Side-chain preferences of an antibody Fv against an Iapetusvirus virion structural protein

The binder covered a largely helical surface of an Iapetusvirus virion structural protein, where aromatic and proline side chains lay among charged and polar ones. All structures and binding outcomes described here came from computation, with none measured.

Target sequence: MSEVNTLMVNPGSAWYYRPSWYATIEDHMYLFRDTTNSELVTVADIDRHRYEADFYGYLRDVHEIKQPQYWYVILRTNHMTSPQEFGADNQAIYLPKTAVVDRVMELFKTAKGIG

Starting Fv: VH: QVQLQESGPGLVKPSETLSLTCTVSGGSISNSSYYWGWIRQPPGKGLEWIGSIQHSGSTNYNPSLKSRVTISVDTSKNQFSLKMNSMTAADTAVYYCARRTLGFGVIADDFDFGSFEYWGQGTLVTVSS VL: QSALTQPPSVSGAPGQRVAISCTGSSADVLDDQFVHWYQQLPRTAPKLLIYGNNKRPSGVPDRFSGSQSGTSASLVITGLQPEDEADYFCQSLDDDLDAEVFGTGTKVTVL

A model of the two together, with the target as the first chain:
Amino acid sequence: MSEVNTLMVNPGSAWYYRPSWYATIEDHMYLFRDTTNSELVTVADIDRHRYEADFYGYLRDVHEIKQPQYWYVILRTNHMTSPQEFGADNQAIYLPKTAVVDRVMELFKTAKGIG
Amino acid sequence: QVQLQESGPGLVKPSETLSLTCTVSGGSISNSSYYWGWIRQPPGKGLEWIGSIQHSGSTNYNPSLKSRVTISVDTSKNQFSLKMNSMTAADTAVYYCARRTLGFGVIADDFDFGSFEYWGQGTLVTVSS
Amino acid sequence: QSALTQPPSVSGAPGQRVAISCTGSSADVLDDQFVHWYQQLPRTAPKLLIYGNNKRPSGVPDRFSGSQSGTSASLVITGLQPEDEADYFCQSLDDDLDAEVFGTGTKVTVL
């Protein structure tokens, strides 16, 4: 499932930072927030402190989610509008399943004519 | 609140190397949500991006300057630096450091679109014999 | 050499409306891209004025507005004030070069 982006040359390209990408993600937010499409993950106490105000650092280092296009999806799945909102009150987060995110990426590629 | 301050010499001789440091306070340079950039402005002229660096050490440089520019980060001092070789009179400019957001989303207030939201005051570097 | 071109200057009387264009050098520049605007008062650092095409940071008066359409972006100042006399720069990402690009700059003069 996660290999869809490895088939694209340089999958972290500017295509995933365009206004149309963010609109696509917001239009499909109901999928990511459906409890059948995400996993609830406990955030360790040390990580809530260590990564205070650095949610993307938490995702990259603790969950090894290194492709930045997933970070925005996860941020918004959890109702955050800034990675600075992450901290002591975040005892758990929802991680949308990679397969669901990858399917929305494929729809975006098809709509934009990206092979 | 995040503040950035440039430091370094104001006068550089032709062919020598410019070395500038930007000190960050009120925030961490290690935060994964930001790039740290250098921008310059020749007197009376426009802004030219020199390059940017992430916490990890990953850099992007202006292609026209890449051959003589090095940007580095020192997380223990909360600083990042610019080194520019082979200075000429054409390099006389005000040099700014700035924080850039990653540009990964719609963020209500400050984190959203790849803007340079915080700038240092700038330091004039004159290249003269 | 900038991929983003602005008029060198615009002027208006106090209370008037002025607009500053920011135009990509080709049809693909600025298409589906965020544009940011900076105000630079004399002898000061640039200050973020508009981000994400049309959003204002806290503290920026609502007489400043931005828009983006196709290969062009616009900054509009309504109710022009003497303190608006400054240089204004647009900025975006050139995703072919993976490089930040600033517009050529526009001096606003208040008559």

Numbering is sequential along each chain, with binder residues marked heavy or light. Initially, heavy CDR-H1 lay against target A53, D54, Y56 and Q84, while CDR-H3 reached Y17, Y22, P68, W71, S82 and P83. The light chain covered target R18 to S20 and Y22. Each mutant was made from the best design so far, the working design, and compared with it.

(1) With light F34→Y in place, the binder was predicted to roughly match the working design. Either ring at this CDR-L1 position packed against target P19 and Y22. The pose shifted and heavy Y35 gained a hydrogen bond to target Y17, but the added hydroxyl brought no evident advantage, and the starting design was retained.

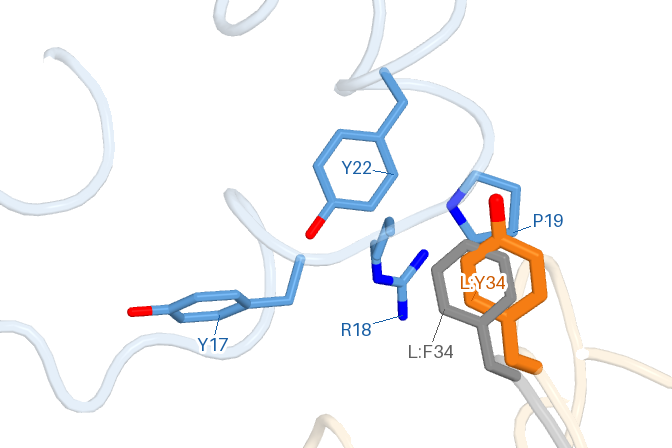
Light F34→Y beside target Y17, R18, P19 and Y22, with the old side chain gray, the new one orange and target residues blue. Here and below, any dashes link polar atoms that lie close in one sampled model; only those that persist from model to model count as bonds in the text.

(2) Heavy S32→N + I107→Q produced about equivalent predicted binding and was not adopted. In CDR-H1, asparagine kept the serine's contacts with target D54 and Y56, added hydrogen bonds to D54 and R60, and packed on G57. Glutamine in CDR-H3 only grazed target T81. Other CDR-H3 residues gained packing, but heavy G103 lost its backbone hydrogen bond to target Y22. The cost of desolvating the new amides may have offset the gains.

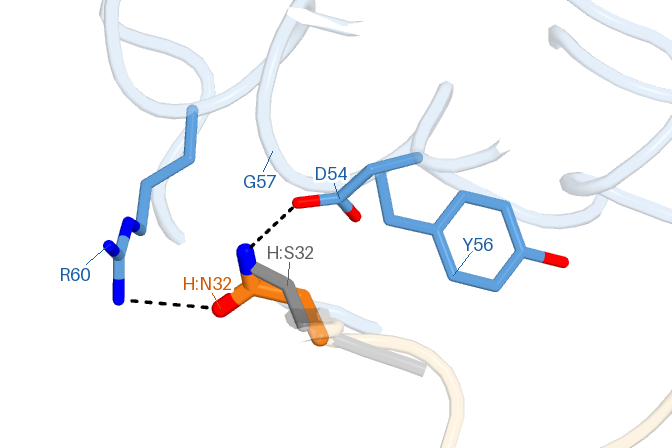
Heavy S32→N with target D54, Y56, G57 and R60.

(3) After light D32→I, the binder showed a large loss in predicted affinity and no reliable pose. This CDR-L1 aspartate had packed against target R18 and hydrogen-bonded to both the backbone and side chain of S20. Isoleucine's hydrocarbon side chain cannot accept such bonds, which probably explained the loss.

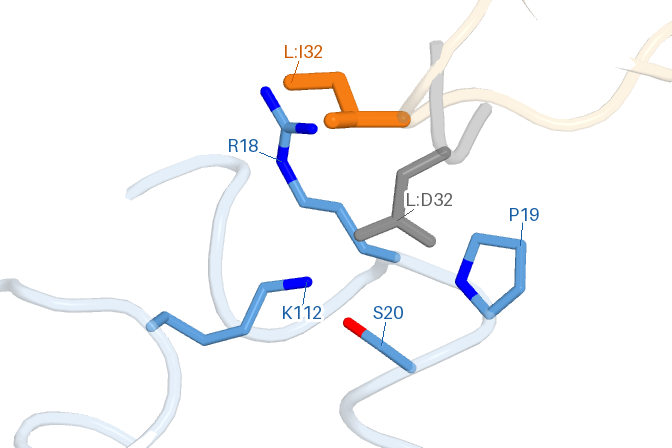
Light D32→I, laid onto the earlier pose, with target R18, P19, S20 and K112.

(4) With heavy S32→G, the binder outperformed the working design in prediction and replaced it. Glycine gave up the packing on target Y56 but preserved the backbone hydrogen bond to D54. As the pose shifted, the heavy S30 backbone bonded to target R60, heavy L102 packed on target Y17, and heavy F104 on target P83. Removing the side chain may have let the loop settle more favorably.

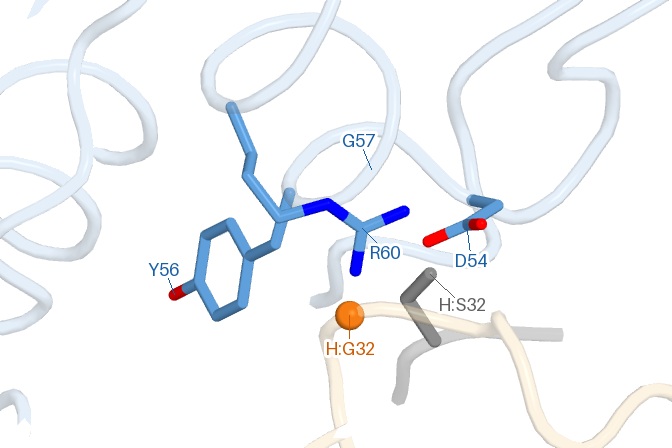
Heavy S32→G with target D54, Y56, G57 and R60.

(5) Light D32→P gave far looser predicted binding, and no dependable pose emerged. In the new working design, the aspartate also made salt bridges with target R18 and K112 and a backbone hydrogen bond to R18. Proline lacks the carboxylate, probably the main problem, and also restricts the backbone.

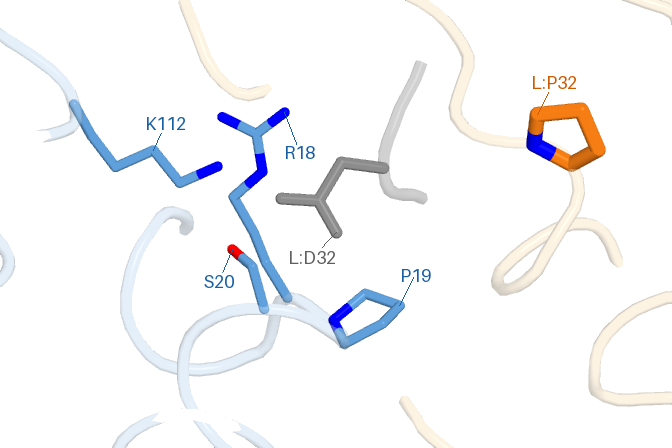
Light D32→P, superposed on the earlier pose, with target R18, P19, S20 and K112.

(6) After heavy V106→P + light F34→Y, the binder showed a predicted gain in affinity, and both substitutions were carried forward. The CDR-H3 valine had made no stable contact, whereas proline packed on target Y22, a common pairing of proline and aromatic rings. Light F34 had by now packed only on target P19, while tyrosine also reached Y22. Heavy I107 gained packing on target T81, and heavy F111 left target Y72. Tyrosine alone had been neutral, but in a different background, so credit could not be apportioned.

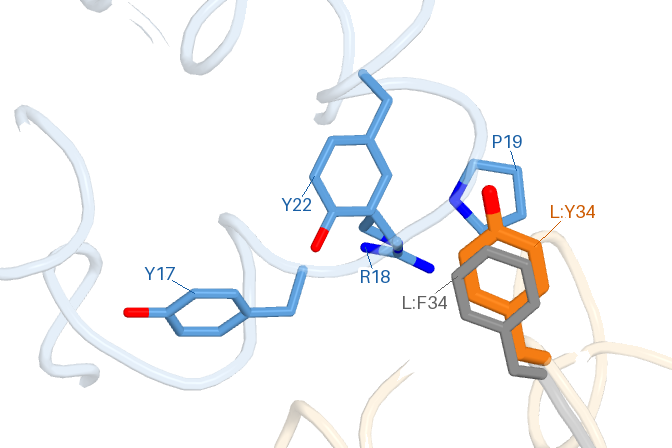
Light F34→Y with target Y17, R18, P19 and Y22.

(7) With heavy G32→K + G103→K, the binder was predicted to fall far short of the working design and could not be placed with confidence. Heavy G32 had bonded through its backbone to target D54, and heavy G103 had brushed target Y22. Long, charged side chains may have crowded the interface or disturbed the loops, although either lysine could have been responsible.

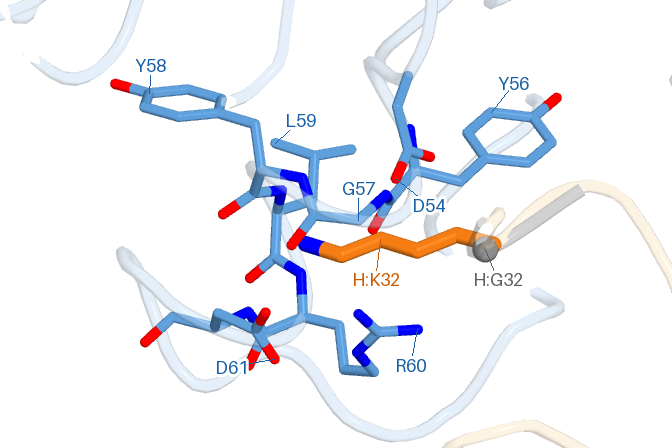
Heavy G32→K, laid onto the earlier pose, with target D54 and Y56 through D61.

(8) Heavy S33→N + Y35→R produced much looser predicted binding, without a reliable pose. Both CDR-H1 residues had touched the target only lightly, serine at D54, Y56 and P83, and tyrosine at P68. These contacts did not explain so large a loss, though the substitutions may have altered the loop's shape or brought charge against a nonpolar patch.

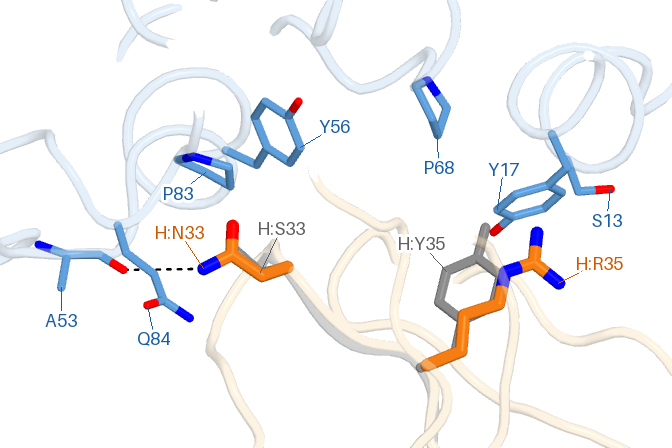
Heavy S33→N + Y35→R with target S13, Y17, A53, Y56, P68, P83 and Q84.

(9) After light D32→A, predicted affinity fell steeply and the pose became uncertain. Alanine is too small for crowding to be a likely cause. The result instead pointed to the missing carboxylate, which had engaged target R18, S20 and K112.

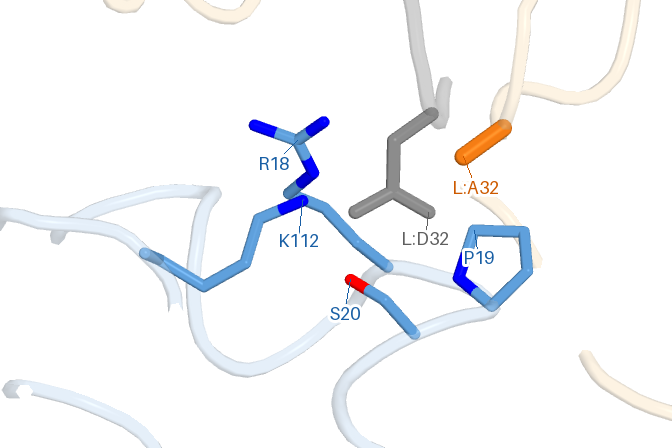
Light D32→A with target R18, P19, S20 and K112.

(10) With heavy A108→T + light D32→L, the binder greatly underperformed the working design in prediction, yielding no trustworthy pose. The CDR-H3 alanine had merely skimmed target T81. Leucine resembles aspartate in shape but cannot supply its salt bridges or side-chain hydrogen bonds. Given the single substitutions at light 32, this was probably sufficient cause, and the threonine's effect remained unknown.

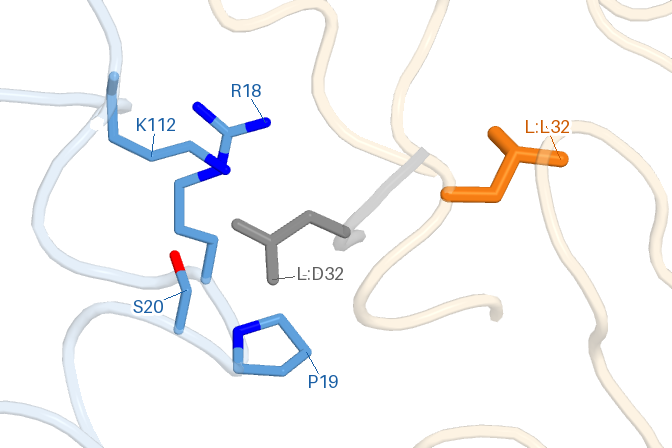
Light D32→L, superposed on the earlier pose, with target R18, P19, S20 and K112.

(11) Heavy H55→S + light D96→S produced tighter predicted binding, and this mutant became the working design. In CDR-H2, histidine had packed against target R60, whereas serine hydrogen-bonded to it, its hydroxyl being a suitable acceptor for arginine. Light 96, in CDR-L3, made no lasting contact in either form. Heavy Y35 gained a hydrogen bond to target S13, heavy A108 packed on target T81, and light D98 moved its hydrogen bond from the backbone of target A14 to that of G12. Neither substitution was tested alone.

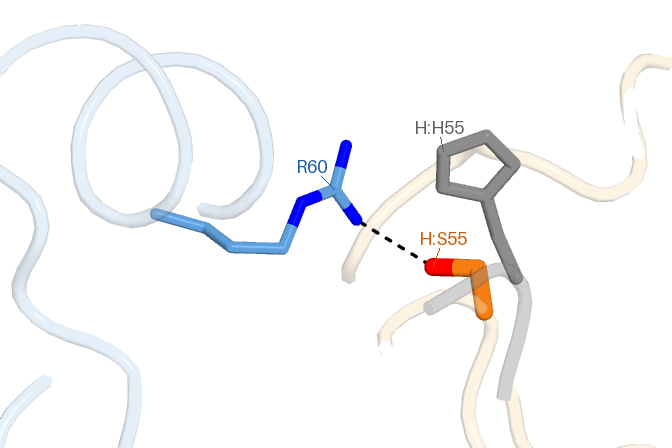
Heavy H55→S with target R60.

(12) After heavy A108→G + light D95→Y, the binder showed a loss in predicted affinity. Glycine reduced the packing on target T81 to a glancing contact. In CDR-L3, tyrosine exchanged a salt bridge with target R18 for packing on A14, W15 and R18. Light Y34 also lost its packing on target R18, and the hydrogen bonds to target S13 and G12 disappeared, although the one to A14 returned. The added packing apparently did not compensate.

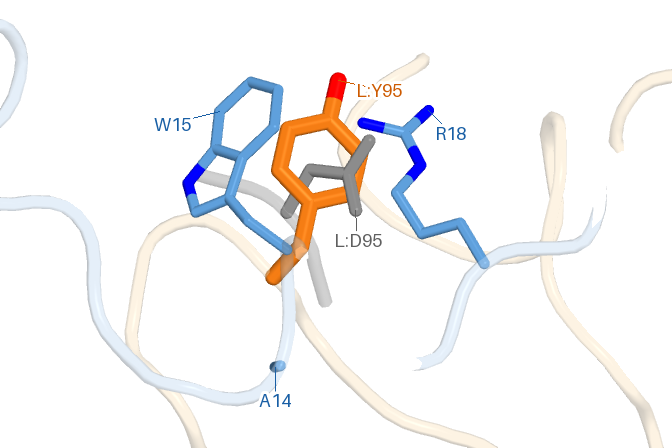
Light D95→Y with target A14, W15 and R18.

(13) With heavy T101→N + light D95→Y, the binder was predicted to underperform the working design. Heavy 101, in CDR-H3, had no stable target contact before or after. The tyrosine again replaced the salt bridge with packing, and the same neighboring contacts were lost. This recurrence implicated light D95→Y without isolating it, and suggested that target R18 was better served by an acidic partner than by a ring.

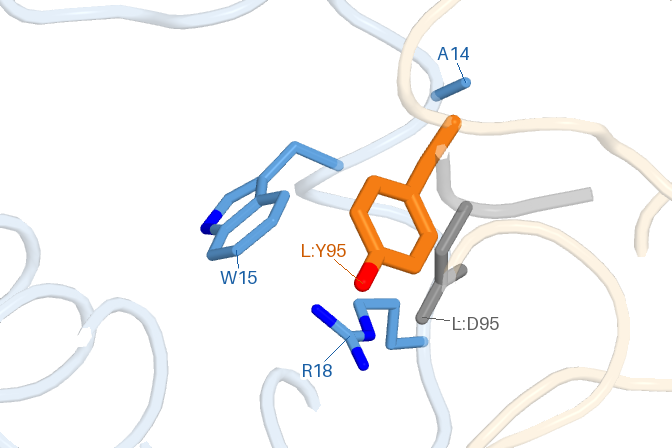
Light D95→Y with target A14, W15 and R18.

(14) Heavy F104→L produced looser predicted binding than the working design. Both side chains at this CDR-H3 position packed on target P83, while heavy A108 lost its packing on target T81 and light D98 gained some on target G12. The contacts explained little, though a flat aromatic ring may fit the proline better than a branched chain does.

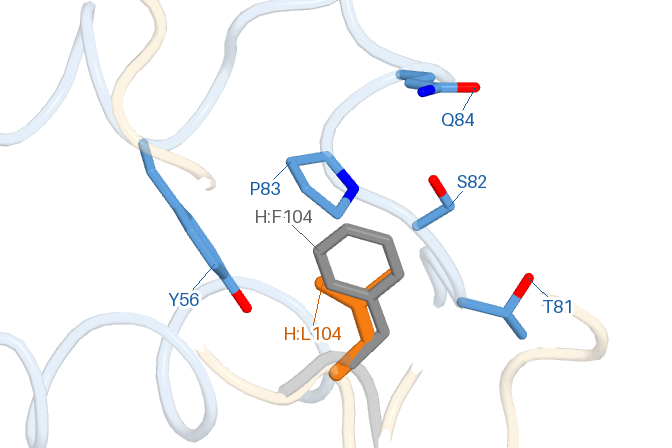
Heavy F104→L with target Y56, T81, S82, P83 and Q84.

(15) After light D32→A, now in the newer working design, predicted affinity again dropped sharply. This time a pose was obtained, in which alanine scarcely reached target R18 and P19. The salt bridges and the hydrogen bonds to target S20 were gone, as were the bonds to S13 and G12 elsewhere. The intervening substitutions had evidently not made the carboxylate dispensable.

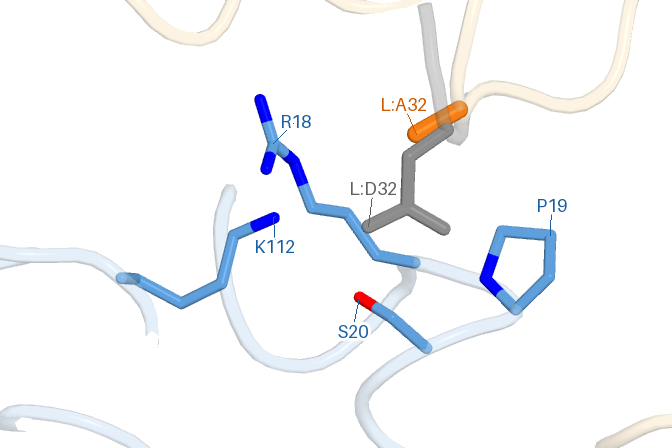
Light D32→A with target R18, P19, S20 and K112.

The best design overall was mutant 11, carrying heavy S32→G + H55→S + V106→P and light F34→Y + D96→S. It was predicted to bind far better than the starting Fv, with a confidently modelled interface.

Final Fv: VH: QVQLQESGPGLVKPSETLSLTCTVSGGSISNGSYYWGWIRQPPGKGLEWIGSIQSSGSTNYNPSLKSRVTISVDTSKNQFSLKMNSMTAADTAVYYCARRTLGFGPIADDFDFGSFEYWGQGTLVTVSS VL: QSALTQPPSVSGAPGQRVAISCTGSSADVLDDQYVHWYQQLPRTAPKLLIYGNNKRPSGVPDRFSGSQSGTSASLVITGLQPEDEADYFCQSLDDSLDAEVFGTGTKVTVL

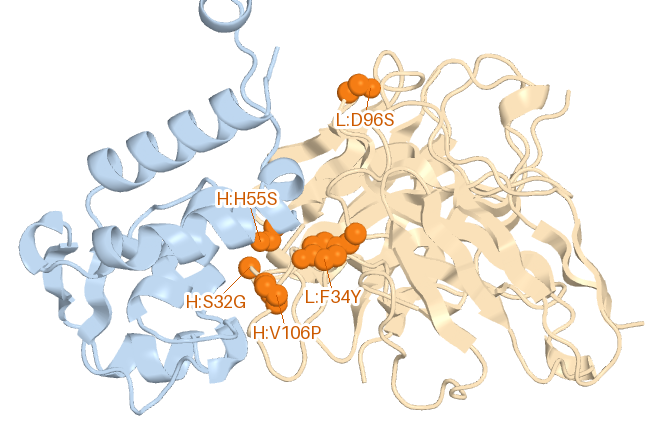
The final complex, with the target pale blue, the binder pale orange and side chains differing from the start as orange spheres.

The predictions most clearly favored aspartate at light 32, facing target R18, S20 and K112, and probably a second acid at light 95 for R18. They also favored nonpolar packing around the target's rings: heavy P106 and an aromatic at light 34 on Y22, and phenylalanine rather than leucine at heavy 104 on P83. Heavy L102, against target Y17, Y56, P68 and W71, contributed to the modelled interface but was never varied. Near target D54 and R60, glycine was preferred at heavy 32, and serine at heavy 55 was supported as part of a pair. The predictions argued strongly against nonpolar residues at light 32 and, from paired substitutions only, against tyrosine at light 95, lysines at heavy 32 and 103, and heavy S33→N + Y35→R.